Designing a minibinder against MoaC

The starting design is a 63-residue minibinder that rests two helices against MoaC, the cyclic pyranopterin monophosphate synthase of the Bacteroidota/Chlorobiota group. All structures here, and every verdict on whether a substitution helps or harms binding, come from computation rather than measurement.

Target sequence: MSQIIKEDFQKKSHKPGDERLEAGSGRTALAFGKIEMQPATIGKILNGEIKKGNVLEAARITAMMGAKSTSSLFPHCYPTALTDIQLDIEPLEEQACINIQAYTRAGGPVGVEMEALTAVTLACLTIYDMCKSTDKQIRITDVHLVSKTGGQGGGYRTN

Starting design: MIDKLLKLLFETDDQELMKTTKELAYYYVLPGNKKPSPKTVKRFKKAYKKYKENNPDIDIDID

Predicted starting complex, target first:
Amino acid sequence: MSQIIKEDFQKKSHKPGDERLEAGSGRTALAFGKIEMQPATIGKILNGEIKKGNVLEAARITAMMGAKSTSSLFPHCYPTALTDIQLDIEPLEEQACINIQAYTRAGGPVGVEMEALTAVTLACLTIYDMCKSTDKQIRITDVHLVSKTGGQGGGYRTN
Amino acid sequence: MIDKLLKLLFETDDQELMKTTKELAYYYVLPGNKKPSPKTVKRFKKAYKKYKENNPDIDIDID
Repeated sequence: MSQIIKEDFQKKSHKPGDERLEAGSGRTALAFGKIEMQPATIGKILNGEIKKGNVLEAARITAMMGAKSTSSLFPHCYPTALTDIQLDIEPLEEQACINIQAYTRAGGPVGVEMEALTAVTLACLTIYDMCKSTDKQIRITDVHLVSKTGGQGGGYRTN
Repeated sequence: MIDKLLKLLFETDDQELMKTTKELAYYYVLPGNKKPSPKTVKRFKKAYKKYKENNPDIDIDID
């Protein structure tokens, strides 16, 4: 049975009377990434047997840092105050992969797709780094934007 | 503890607190015998105290 690790963080500064911010004035994005590795390596991750430490917890830290640091990494990204981030890490031992998704939300006006993509990418890199001495066949694949909403162009999705 | 550090990391835009919170959080994912340096702990506590004074409605409790 695969195990899903999900984190949901929301800022509590939402005030009464700000329903317009919740009613679709905001921007959302969903990004996906996959990290392929041997089933035995995934088993070691789940059993806490990776020498460098708790792999999935480290990935949570790095994904959060990535989402919050995006504007400092990319010259055309503006500082964005995220109001919501959800990170899903789904180890799939029988499928020899770990699926990672990141959901981001902000009030606007700037889109939040780069924050989601950065979170997924850095989570994948963290897992790679902590497991590379155990598994020489790790590949990070399929990093893409699944969907975004809001803005003047409206939403879209990709595969 | 690590959930509290992650929540703090999400909530703050203070650069020193973000940096020290991240450093402290990574020590909690290391194999059992590692402890954060006294310098990292001191920097975190200073930044956290200042942040808490400026954000009295924060619901995160870190000693």

The binder's first two helices lie along the target helix that bears Ile61, Met64, Met65 and Lys68. The first also reaches the target's strands around Phe9 and Ile85, while the second ends near the target loop from Lys52 to Asn54. Each trial modifies the current lead, the best design so far. Substituted residues always belong to the binder.

1. Does changing methionine 18 to alanine weaken the interaction with the target? Prediction: Yes, it weakens it. Met18, in the second helix, lies against the target's Lys68. Alanine is probably too short to do so, though the variant cannot be placed reliably enough to tell.

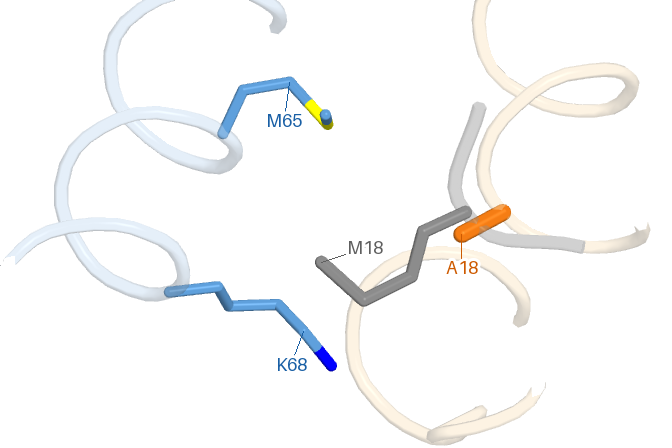
Methionine 18 to alanine beside the target's Met65 and Lys68, with the old side chain gray, the new one orange and target residues blue. In every panel, a dashed line is a polar contact in that particular model; the text goes by what most predictions agree on, which may be fewer bonds.

2. How does the phenylalanine 10 to tyrosine variant compare with the current lead in affinity? Prediction: It falls short. Phe10, in the first helix, nestles among the target's Phe9, Met64, Leu82 and Ile85, and its backbone hydrogen-bonds to Lys68. An added hydroxyl may suit this largely greasy pocket poorly, but the variant's placement is uncertain.

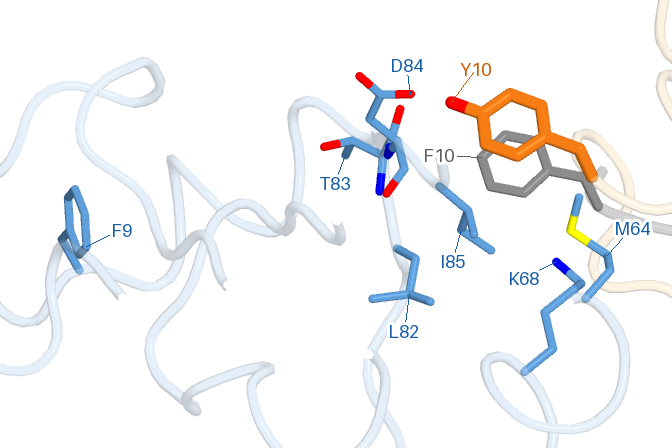
Phenylalanine 10 to tyrosine among the target's Phe9, Met64 and Ile85.

3. Is changing threonine 12 to tyrosine and alanine 25 to tryptophan an improvement or a regression? Prediction: A large regression. Thr12, in the loop between the helices, makes a backbone hydrogen bond to the target's Lys68, and Ala25, in the second helix, touches its Ile61. Either bulky ring could crowd the interface; no dependable structure emerges to show which.

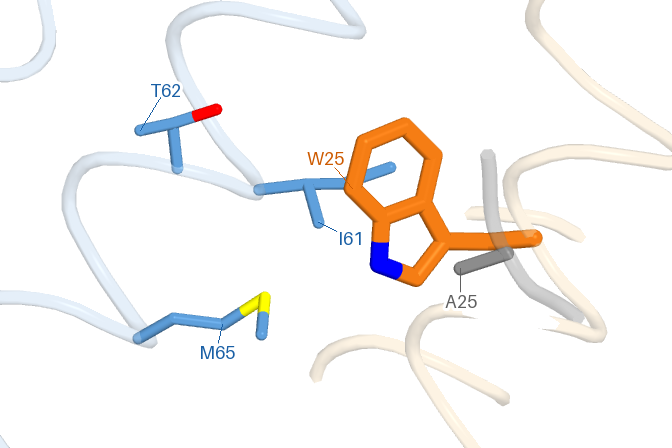
Alanine 25 to tryptophan near the target's Ile61, Thr62 and Met65.

4. Does changing phenylalanine 10 to aspartate weaken binding? Prediction: Yes, binding weakens. The variant finds no convincing fit. A short, charged side chain presumably cannot replace the ring against the target's Met64 and Ile85, and neighboring Asp84 may repel it.

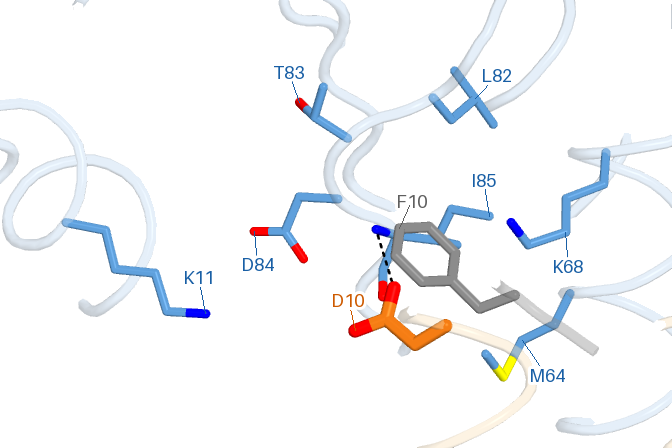
Phenylalanine 10 to aspartate near the target's Met64, Asp84 and Ile85.

5. How does the glutamine 15 to lysine variant compare in affinity? Prediction: It matches the current lead closely. Neither side chain at this second-helix position keeps contact with the target, which likely explains why the added charge matters little. The starting design remains the lead.

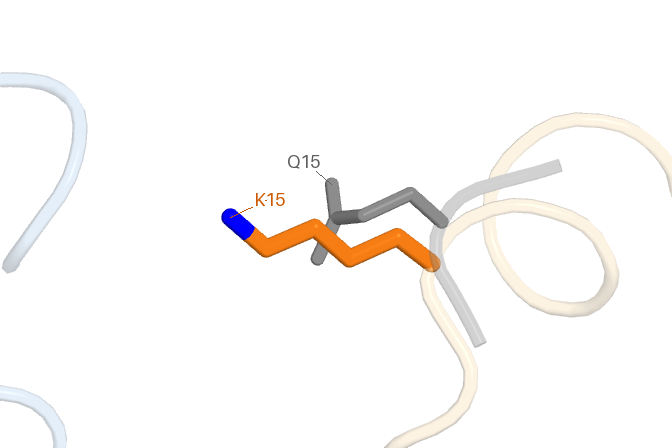
Glutamine 15 to lysine, with no target residue near enough to draw.

6. In terms of binding, is proline 31 to lysine an improvement or a regression? Prediction: An improvement. Pro31, just past the second helix, rests on the target's Lys52 and Gly53. Lysine has the backbone NH that proline lacks and forms a main-chain hydrogen bond with Lys52, plausibly the source of the gain. The binder's Val29 also reaches the target's Ile61, and Leu30 its Met130. This variant becomes the current lead.

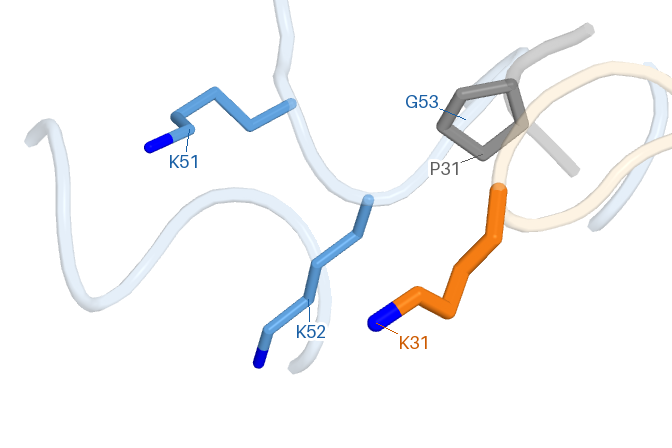
Proline 31 to lysine beside the target's Lys51, Lys52 and Gly53.

7. Does changing glutamate 11 to asparagine and leucine 30 to glycine weaken the interaction? Prediction: Yes, greatly. Position 11, in the first helix, only grazes the target with either residue. Gly30 gives up leucine's contact with the target's Met130, and the binder's Lys31 loses its hydrogen bond to Lys52. A loosened loop is a reasonable explanation, although neither substitution is tried alone.

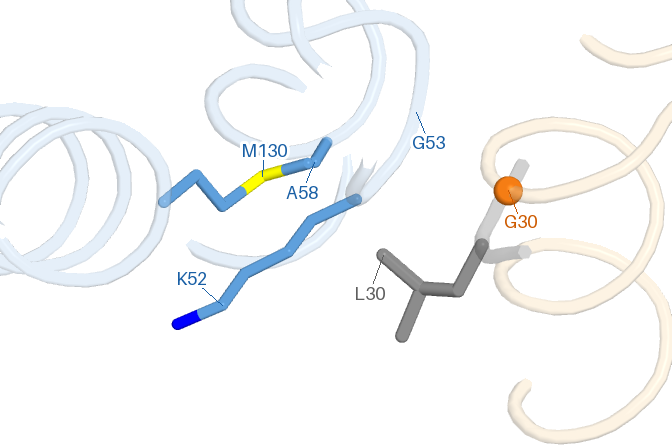
Leucine 30 to glycine near the target's Lys52, Gly53 and Met130.

8. With Lys31 in place, how does phenylalanine 10 to tyrosine compare in affinity? Prediction: It falls short of the current lead. Tyrosine hydrogen-bonds to the target's Asp84 and the backbone of Thr83, but leaves Phe9, Gln10 and Lys11. The binder's Asp3 and Leu6 also lose the target's Arg60. The new polar bonds apparently do not repay the lost contacts.

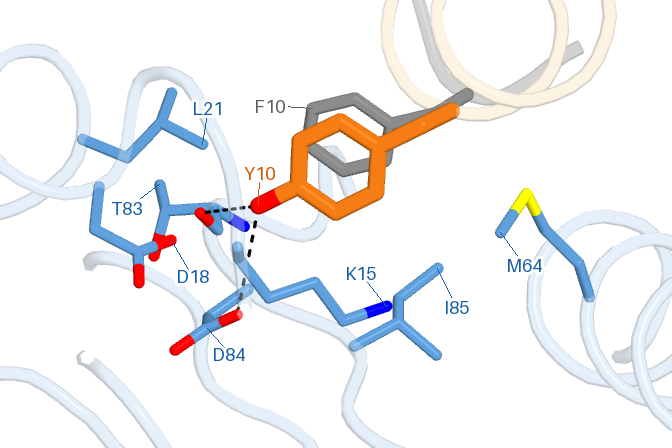
Phenylalanine 10 to tyrosine beside the target's Met64, Thr83, Asp84 and Ile85.

9. Is leucine 9 to phenylalanine an improvement or a regression for binding? Prediction: A large regression. Leu9, in the first helix, sits against the target's Met64 and Met65, with a backbone hydrogen bond to Lys68. A rigid ring may fit badly there, though the model gives no trustworthy arrangement to inspect.

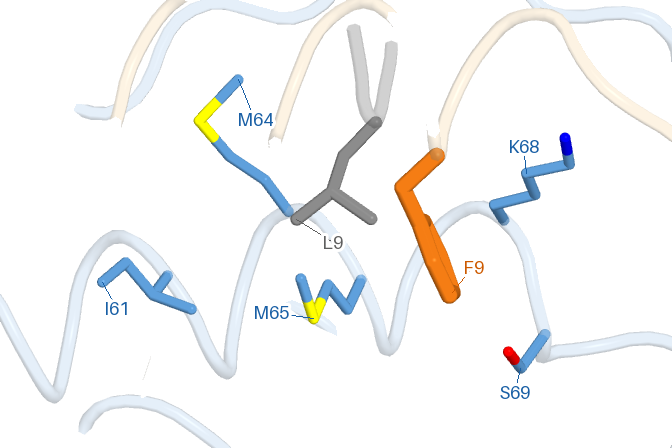
Leucine 9 to phenylalanine near the target's Met64, Met65 and Lys68.

10. Does changing threonine 12 to serine weaken the interaction? Prediction: No, it is essentially unaffected. Both residues bond to the target's Lys68 through the backbone, so threonine's methyl group seems dispensable. The current lead keeps Thr12.

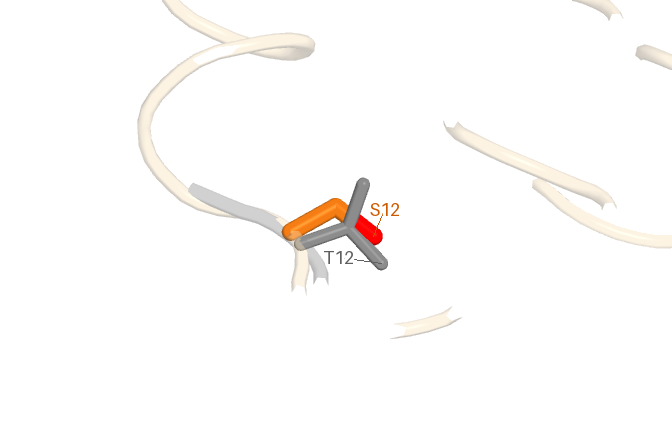
Threonine 12 to serine, with no target residue close enough to show.

11. How does the tyrosine 26 to phenylalanine variant compare in affinity? Prediction: It closely matches the current lead, which stays. Tyr26, in the second helix, touches the target's Ile61 and hydrogen-bonds to Thr62. Phenylalanine loses that bond but lies against Ala58, Ile61 and Thr62, suggesting that nonpolar contact serves about as well.

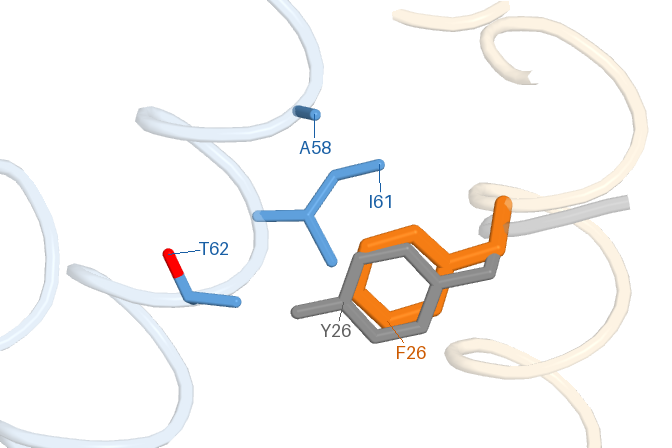
Tyrosine 26 to phenylalanine against the target's Ala58, Ile61 and Thr62.

12. Is lysine 22 to alanine an improvement or a regression for binding? Prediction: Neither; it performs on par. Both residues touch the target's Met65 from the second helix, so the charge appears unnecessary. Some other contacts slip, including the bond from the binder's Tyr26 to Thr62, at little apparent cost. Lys22 stays for now.

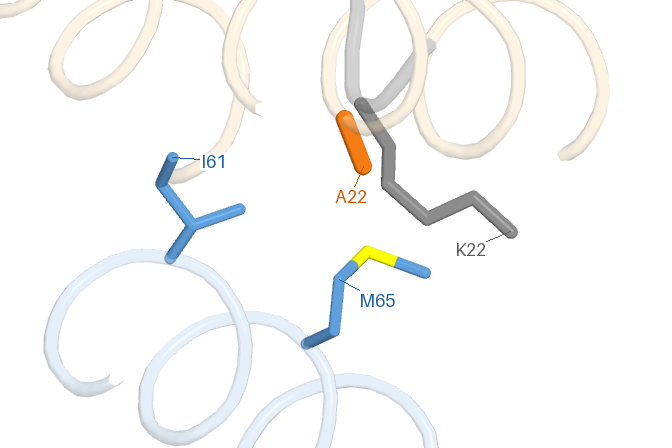
Lysine 22 to alanine near the target's Ile61 and Met65.

13. Does changing lysine 22 to tyrosine and tyrosine 26 to methionine weaken the interaction? Prediction: No, the interaction tightens. Tyr22 keeps the target's Met65, adds Ile61 and takes over the hydrogen bond to Thr62, while Met26 covers Ala58, Ile61 and Thr62. The pair seems to cover the target helix more fully, though neither can be credited alone. Both enter the current lead.

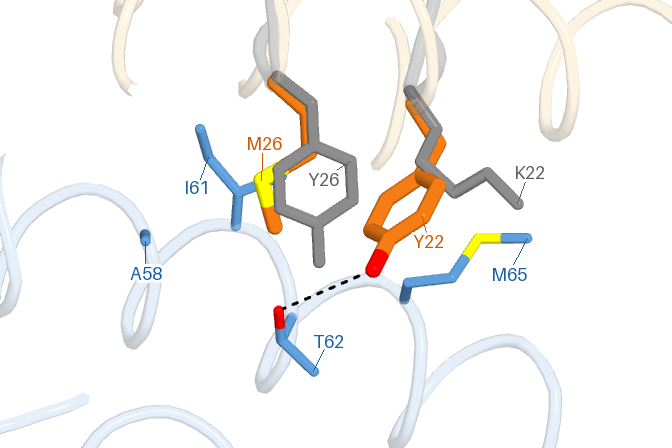
Lysine 22 to tyrosine and tyrosine 26 to methionine along the target's Ala58, Ile61, Thr62 and Met65.

14. How does the leucine 6 to lysine variant compare in affinity? Prediction: It outperforms the current lead and replaces it. Leu6, in the first helix, contacts the target's Phe9, Arg60, Ile61 and Met64. Lysine keeps Phe9 and Ile61 and adds salt bridges to Glu7 and Glu57. Its hydrocarbon stem and charged tip likely suit this border between greasy and acidic surface.

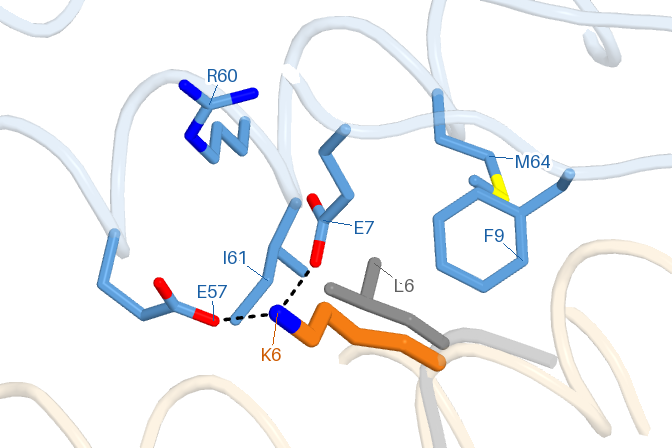
Leucine 6 to lysine among the target's Glu7, Phe9, Glu57 and Ile61.

15. Is isoleucine 2 to leucine an improvement or a regression for binding? Prediction: Neither; the two are on par. At the start of the first helix, leucine trades contact with the target's Ile61 for Glu57, seemingly an even exchange. The current lead retains Ile2.

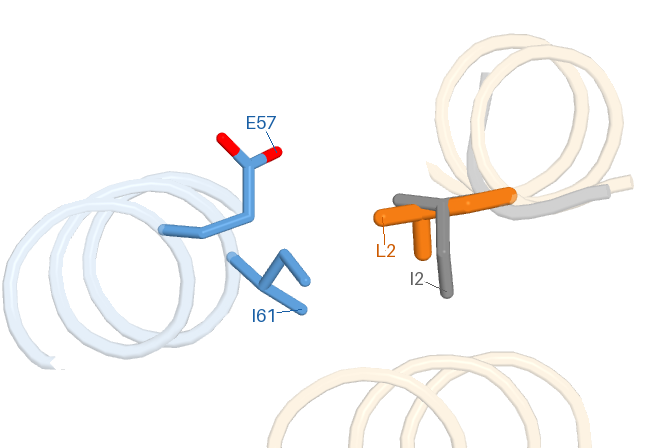
Isoleucine 2 to leucine near the target's Glu57 and Ile61.

16. Does leucine 9 to phenylalanine weaken binding in this newer lead? Prediction: Yes, greatly. The ring touches the target's Met64, Met65 and Lys68, but the binder's Met18 loses Met65 and Tyr22 no longer rests against Thr62. The extra bulk may displace the second helix.

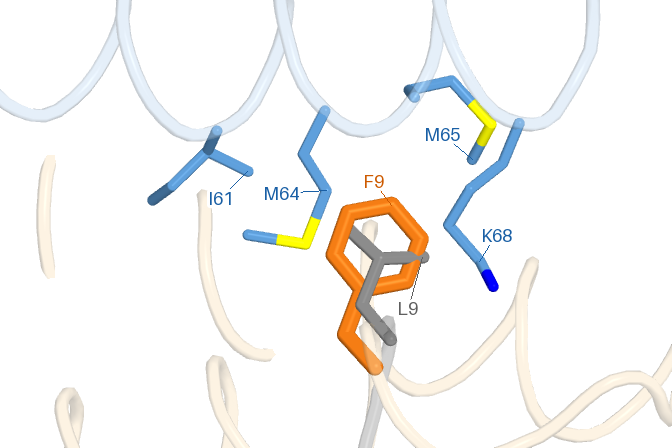
Leucine 9 to phenylalanine against the target's Met64, Met65 and Lys68.

17. How does changing aspartate 13 to methionine and methionine 18 to arginine affect affinity? Prediction: The variant falls short of the current lead. In the loop between the helices, Met13 touches the target's Ala81 but forfeits aspartate's salt bridge to Lys68. Arg18 keeps methionine's contacts with Met65 and Lys68 and bonds to the latter's backbone. Losing a negative charge and adding a positive one beside Lys68 could both hurt; their shares are unknown.

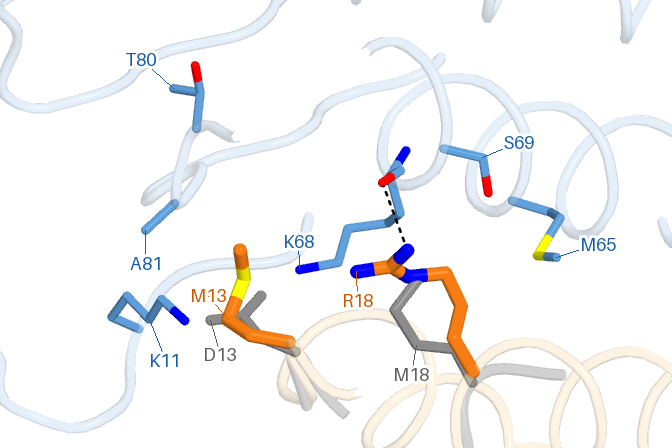
Aspartate 13 to methionine and methionine 18 to arginine near the target's Met65, Lys68 and Ala81.

18. Is changing leucine 9 to methionine and valine 29 to isoleucine an improvement or a regression? Prediction: A regression. Met9 adds contact with the target's Ile61, but the binder's Ala25 and Met26 lose it. Ile29, ending the second helix, lacks valine's backbone bond to Asn54, and the Asp13 salt bridge disappears. Either substitution might shift the helices, and neither is kept.

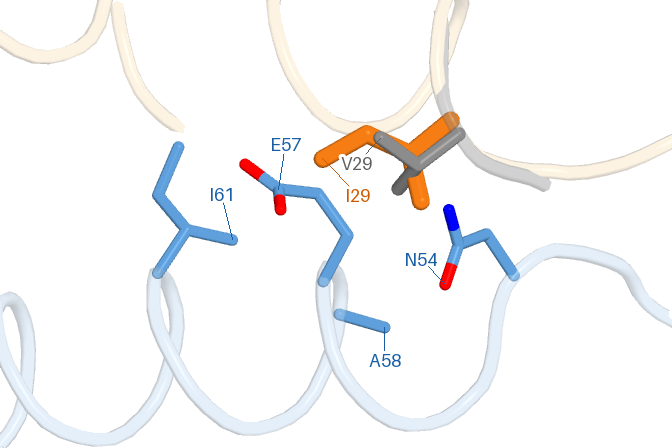
Valine 29 to isoleucine near the target's Asn54, Glu57, Ala58 and Ile61.

The best design overall comes from trial 14 and carries Lys6, Tyr22, Met26 and Lys31. It is predicted to bind far better than the starting design, with a confidently modelled interface.

Final design: MIDKLKKLLFETDDQELMKTTYELAMYYVLKGNKKPSPKTVKRFKKAYKKYKENNPDIDIDID

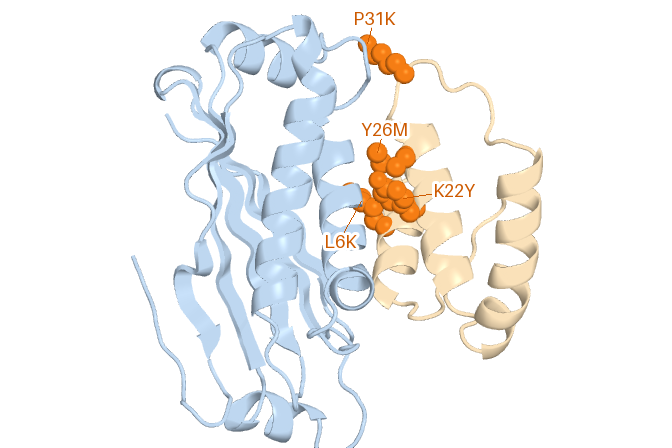
The final complex, with the target pale blue, the binder pale orange and side chains that differ from the start as orange spheres.

The predictions favor a closely fitted nonpolar core: Phe10 in the target's pocket by Met64 and Ile85, Leu9 on Met64 and Met65, and Met18 against Met65 and Lys68. They favor Tyr22 paired with Met26 along the target helix around Ile61 and Thr62. At the edges, they favor Lys6 between the target's Glu7 and Glu57, and a residue at position 31 that can offer a backbone NH to Lys52. Asp13, Ala25, Val29 and Leu30 look worth keeping, though each is changed only alongside another residue.

Positions 2, 12 and 15 tolerate the single substitutions tried. The predictions argue against a ring at position 9, a hydroxyl or negative charge at 10, a shortened side chain at 18, and new contacts bought by displacing existing ones.